A helical minibinder against ribosomal silencing factor RsfS

This site on bacterial RsfS mixes aromatic rings and methionines with charged and polar groups, spread over strands, loops and a helical stretch. A binder has to cover the greasy parts without leaving the polar ones buried and unpaired. All structures and outcomes here come from computation, not experiment.

The target sequence: MTKRTPPEGQELLELCATLLGDKHVLDMHAYDMRGRSSITDFYLVGTVRNSRQMKAAAVNLTQQLKKLGVRPLHRDGGMLSTWVVLDYLDCIVHLFTPETRQYYDIESMWQEHETALQPHGASAGTQ

The starting binder: EEEEEEGGETEEEKRERYRRVLEEFEQLLEKIKDDEDLQGLYSYADFAYFAVKEKGEKITRSQLRKAQRLLNDLREEVEERAREREEEEEQ

The two are predicted to dock like this:
Amino acid sequence: MTKRTPPEGQELLELCATLLGDKHVLDMHAYDMRGRSSITDFYLVGTVRNSRQMKAAAVNLTQQLKKLGVRPLHRDGGMLSTWVVLDYLDCIVHLFTPETRQYYDIESMWQEHETALQPHGASAGTQ
Amino acid sequence: EEEEEEGGETEEEKRERYRRVLEEFEQLLEKIKDDEDLQGLYSYADFAYFAVKEKGEKITRSQLRKAQRLLNDLREEVEERAREREEEEEQ
């Protein structure tokens, strides 16, 4: 229904969160990088349980965004077994296994800059 | 909350460590910013750098230790990939 230009900015962030939630990515948090990072507007971080879920979430995100005219910078990060980066310019997605995410725990320093995601996706469950 | 898990570090020493960690993140980011193969590492280093910088003096020793750990792991990965790339070009 929506006649539109490709989503960008916060709209893209929220769409990414929805699509990742559709693939059961958990504990998603977003951070506003505007004025702080030169490479993106938002970071979106989420947890995947294993490499199969990681791949499925990444493929679905890529395919669905492509239908809306959003093209990735084809960068899949340097640590594919436990950490993947998906770069969509306005939003960079980081997917981690739980152990890797907790090991580094960088997000604990960003709590004051966390931007709200719309209450949708993972918290509602699929039931 | 401020248990100072390590107990051996003075506030002055923590402040020096904080400045050093920031400088090392900046050096790492500068070194890899134009390397397309390292953009995933750059992205996470950048996220961590700004987190550490924005937290400032409120950073806990535990948070600083975790940031330093990531910094060290990223530096090792960068060096390892640079070495592998040069060896492949040489062969």

The binder presents its third and fourth helices to the target. Each round is compared with the parent sequence, the best design up to that point.

Round 1 changes V to A at position 52 and is predicted to be harmless. V52, on the third helix, rests against the target's M109, which alanine only grazes. The binder's E54 also loses its hold on the target's W110 and H113, at no evident cost. The parent sequence stays.

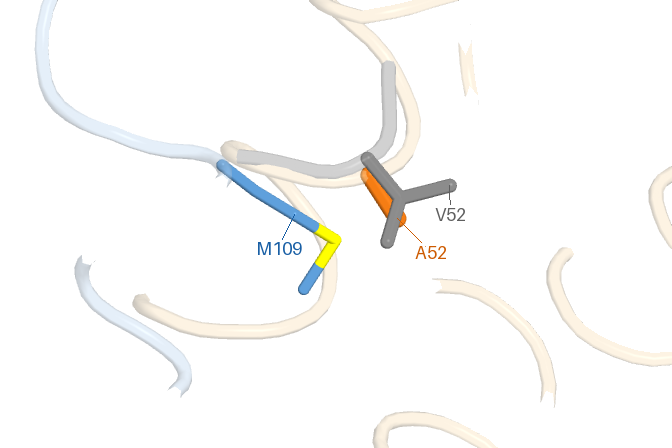
V to A at position 52 beside the target's M109, with the old side chain gray, the new one orange and target residues blue. Dashes in these pictures mark polar contacts in a single prediction; the text follows the consensus of the predictions, so the two can differ.

Round 2, E to D at position 36, leaves predicted affinity about the same. This loop glutamate has no lasting partner, and the shorter acid merely brushes the target's H74. The edit is not kept.

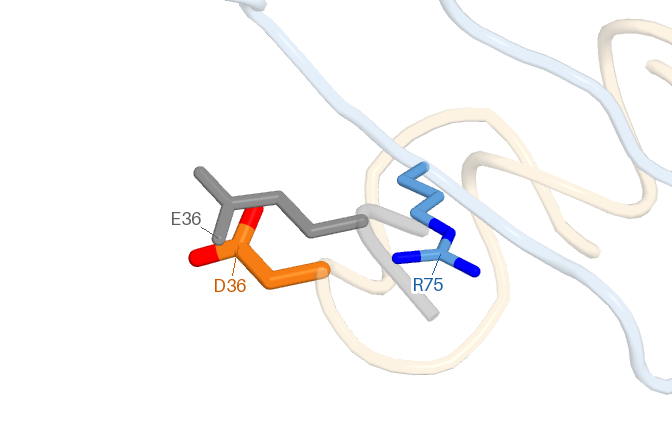
E to D at position 36, with the target's R75.

Round 3 tries E to Q at position 54, again with no real change in predicted affinity. E54, on the third helix, lies against the target's W110 and hydrogen bonds to its H113. Glutamine gives up W110 but keeps that bond and adds one to the target's M109 backbone, so a neutral amide seems able to stand in. The parent sequence is retained.

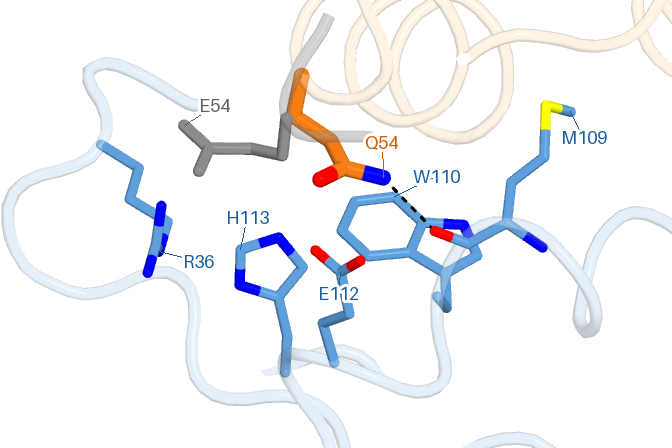
E to Q at position 54, near the target's M109, W110 and H113.

Round 4 changes A to G at position 51 and is predicted to be helpful. The alanine methyl sits against the target's M109 and W110. Glycine scarcely reaches either, and the binder's I59 loses M109 too. The contacts do not explain the gain, though removing the methyl may let the third helix settle more comfortably. This becomes the parent sequence.

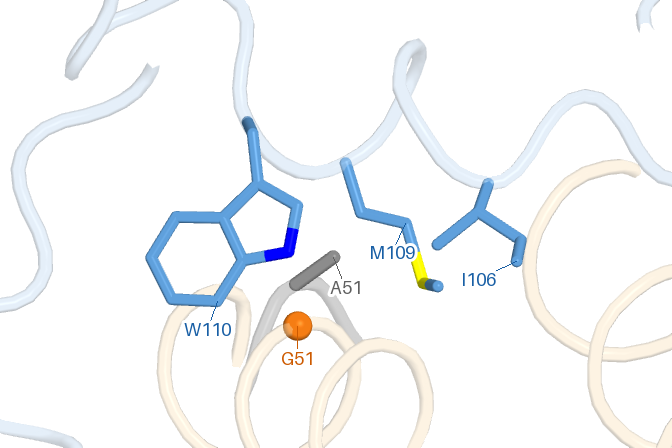
A to G at position 51, facing the target's I106, M109 and W110.

Round 5 pairs Y to H at position 42 with D to L at position 73, giving a far poorer predicted binder. On the third helix, histidine largely loses the tyrosine's contact with the target's I39. On the fourth, leucine reaches the target's M79 and L80 but cannot make the aspartate's hydrogen bond to its Y104. The binder's E54 also loses a salt bridge to the target's R36. Either edit could be responsible, and both are dropped.

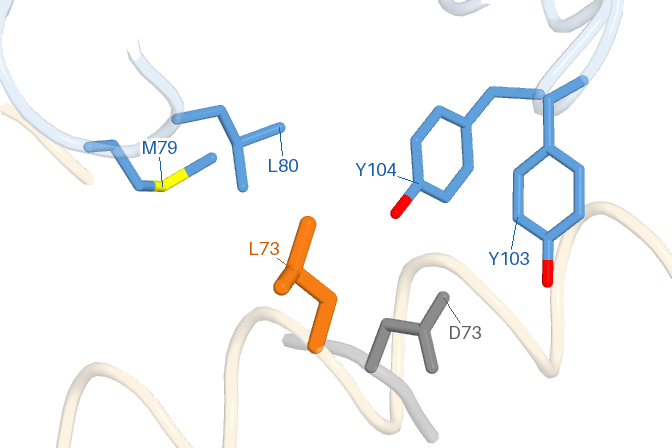
D to L at position 73, among the target's M79, L80, Y103 and Y104.

Round 6 combines G to M at position 40, F to H at position 47 and V to I at position 52, and predicted affinity is much lower. M40 meets the target's G78, and I52 keeps the valine's contact with its M109. F47, on the third helix, fills a pocket lined by the target's Y43, V45, H94, I106 and W110. Histidine hydrogen bonds to Y43 and H94 there but abandons V45 and I106, while the binder's F50 and E54 come off W110. A polar ring plausibly suits this greasy pocket badly, though it is not tested alone. The set is discarded.

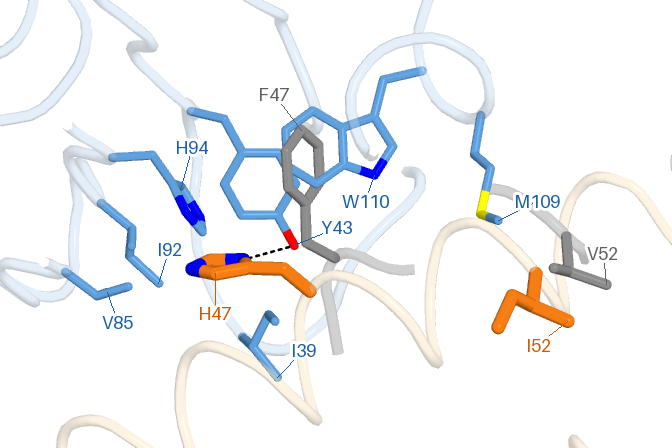
F to H at position 47 and V to I at position 52, with target residues including Y43, H94, M109 and W110.

Round 7, E to A at position 54, is predicted to be harmful and is not kept. In this parent sequence E54 forms a salt bridge with the target's R36, hydrogen bonds to its H113 and leans on its W110. Alanine is too short for any of that. Since glutamine was tolerated, reach and hydrogen bonding probably matter more than charge.

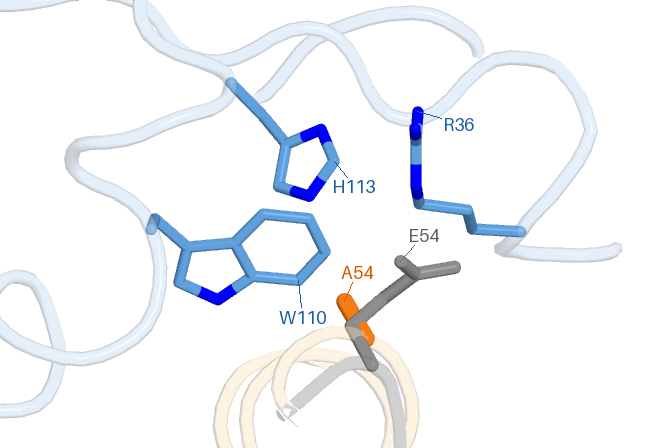
E to A at position 54, with the target's R36, W110 and H113.

Round 8 makes F to Y at position 47 and V to I at position 52, and predicted affinity is lower. Tyrosine keeps the pocket contacts and adds the target's W83, but the backbone hydrogen bond with its W110 goes, as does the binder's E54 contact with that ring. I52 still meets the target's M109. The extra hydroxyl may be awkward to bury, but I52 could share the blame. Neither edit is kept.

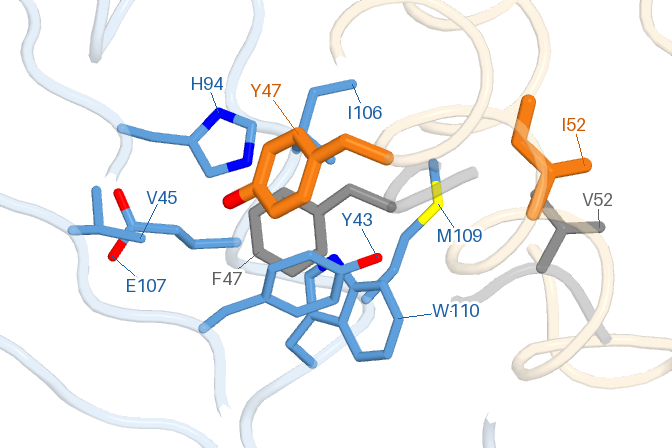
F to Y at position 47 and V to I at position 52, with target residues including Y43, V45, I106, M109 and W110.

With D to L at position 46 and F to M at position 47, round 9 yields a poorer predicted binder. D46, on the third helix, hydrogen bonds to the target's S37 and Y43, whereas leucine retains only the nonpolar contact with its I39. M47 touches the target's Y43, H94 and I106 but misses V45 and W110. Both positions lose something, so the cause is ambiguous. The parent sequence stands.

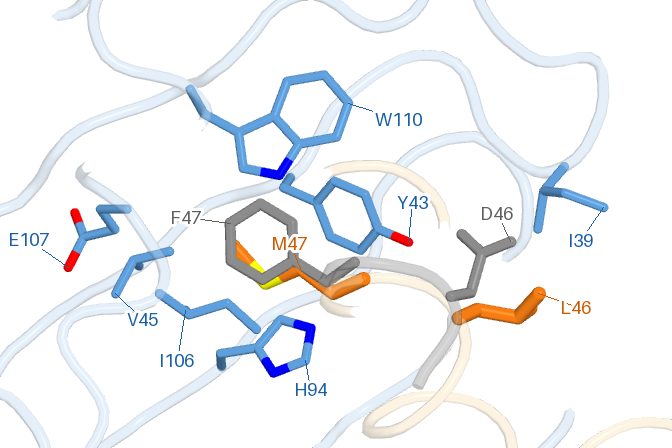
D to L at position 46 and F to M at position 47, with target residues including I39, Y43, H94 and I106.

Round 10 brings F to H at position 47 together with L to Y at position 70, and is predicted to be very harmful. L70, on the fourth helix, normally nestles among the target's W83, Y104 and I106, so two hydrophobic patches are disturbed at once. The variant cannot be placed reliably on the target, leaving no new contacts to interpret. It is set aside.

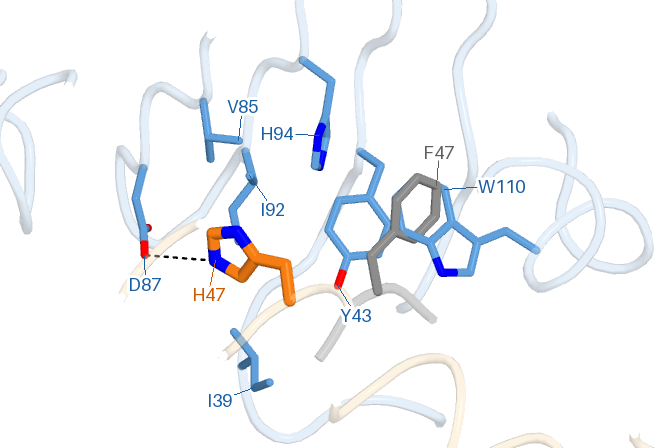
F to H at position 47, with target residues including Y43, I92, H94 and W110.

Round 11 changes G to K at position 40, Y to V at position 44 and R to H at position 81, and predicted affinity is lower. K40 gains contact with the target's V85. Y44, on the third helix, spans the target's W83, V85 and H94 and hydrogen bonds to the W83 backbone, while valine keeps only a nonpolar contact with W83. On the fourth helix, H81 loses the arginine's salt bridge to the target's D76. None is carried forward.

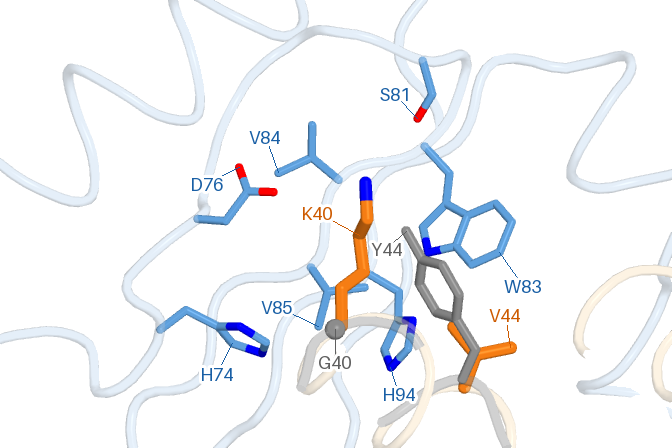
G to K at position 40 and Y to V at position 44, with target residues including W83, V85 and H94.

Round 12, R to A at position 81, is predicted to be harmless. The salt bridge to the target's D76 disappears again, and the binder's I59 regains the target's M109. The bridge looks dispensable, which points toward position 44 or 40 for the previous loss. The parent sequence is unchanged.

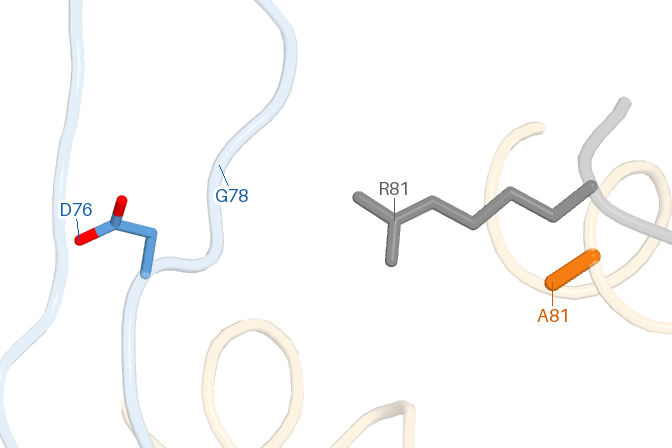
R to A at position 81, near the target's D76 and G78.

Round 13 joins F to M at position 47 with R to N at position 69, and the result is a better predicted binder. Methionine now keeps all the phenylalanine's pocket contacts and extends to the target's Y31 and E107, perhaps because a flexible chain follows the pocket's shape. N69, on the fourth helix, touches the target's Y103 as arginine did. The binder's S43 gains a hydrogen bond to the target's D87, while its D46 loses the one to the target's S37. Neither edit can be credited alone, and both enter the parent sequence.

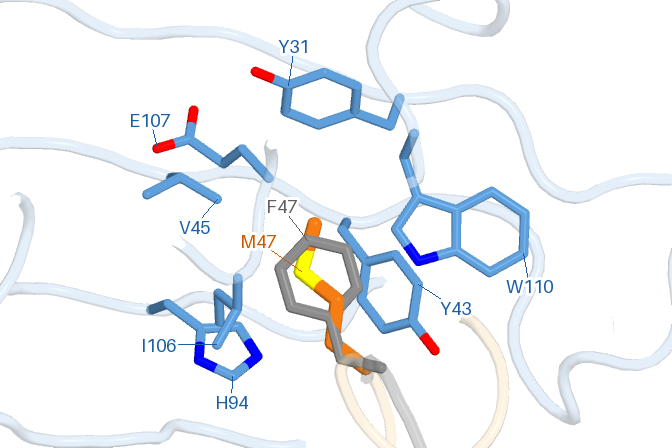
F to M at position 47, surrounded by the target's Y31, Y43, V45, H94, I106, E107 and W110.

In round 14, D to M at position 46 makes predicted affinity far lower. Methionine still touches the target's I39 but loses its Y43, hydrogen bond included. The binder's S43 and Y44 also lose their bonds to the target's D87 and V85 backbone. The aspartate appears to hold this stretch of helix in register, which would fit the loss with leucine in round 9. D46 stays.

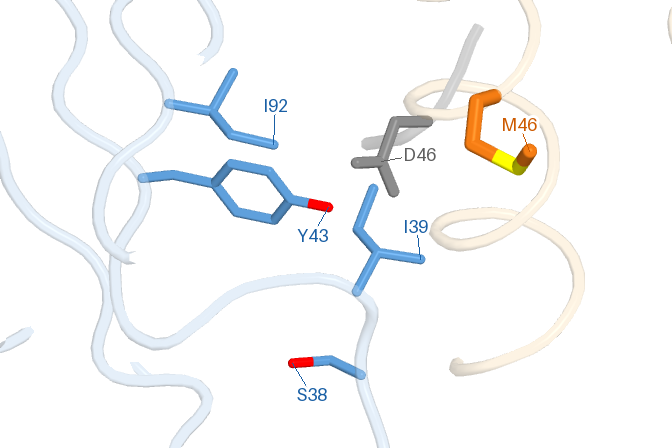
D to M at position 46, with the target's S38, I39, Y43 and I92.

Round 15, E to P at position 57, makes no appreciable difference to predicted affinity. Neither residue engages the target, and the loop apparently accommodates proline. The edit is not kept.

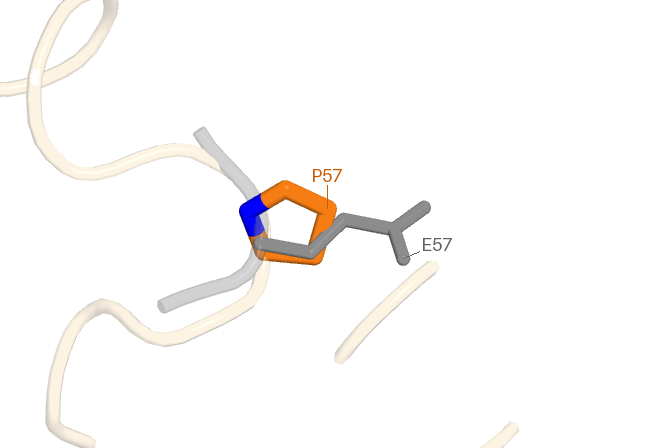
E to P at position 57, with no target residue close enough to draw.

Round 16 combines F to E at position 50, R to S at position 61 and E to A at position 76, and predicted affinity is higher. F50, on the third helix, touches the target's S37, S38, I39 and W110, whereas glutamate keeps only W110. The binder's Y44 loses the target's D76 and M79. Positions 61 and 76, on the fourth helix, have no persistent partners before or after. These contacts do not account for the gain, and no edit is isolated. All are carried forward.

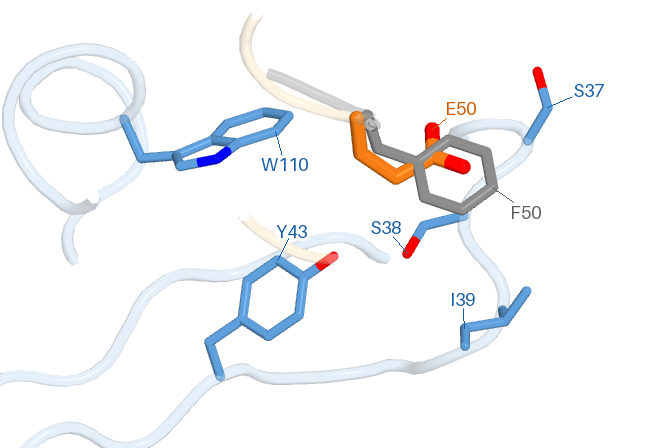
F to E at position 50, with the target's S37, S38, I39, Y43 and W110.

That design is the best overall, a far better predicted binder than the start, with a confidently modelled interface. It carries M47, E50, G51, S61, N69 and A76.

The final sequence: EEEEEEGGETEEEKRERYRRVLEEFEQLLEKIKDDEDLQGLYSYADMAYEGVKEKGEKITSSQLRKAQNLLNDLRAEVEERAREREEEEEQ

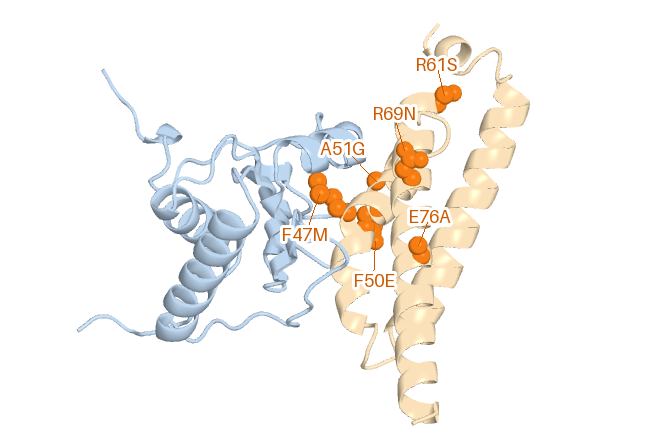
The whole final complex, with the target pale blue, the binder pale orange and side chains that differ from the start as orange spheres.

The predictions favor a binder whose third helix places a nonpolar side chain at position 47 into the target's pocket around Y43, V45, I106 and W110. Methionine or phenylalanine serves, while every variant with histidine or tyrosine there fares worse, always alongside other edits. Around that anchor, they favor aspartate at 46 to bond with the target's Y43, glycine over alanine at 51, and a long polar residue at 54 to reach the target's H113. Greasy replacements at 46 and truncation at 54 are the clearest things to avoid. On evidence from combined edits only, the binder's Y42, Y44, L70 and D73 also look worth keeping, to cover the target's I39, W83 and Y104. Binder positions 36, 52, 57 and 81 tolerate the single edits tried, and position 50 need not be aromatic.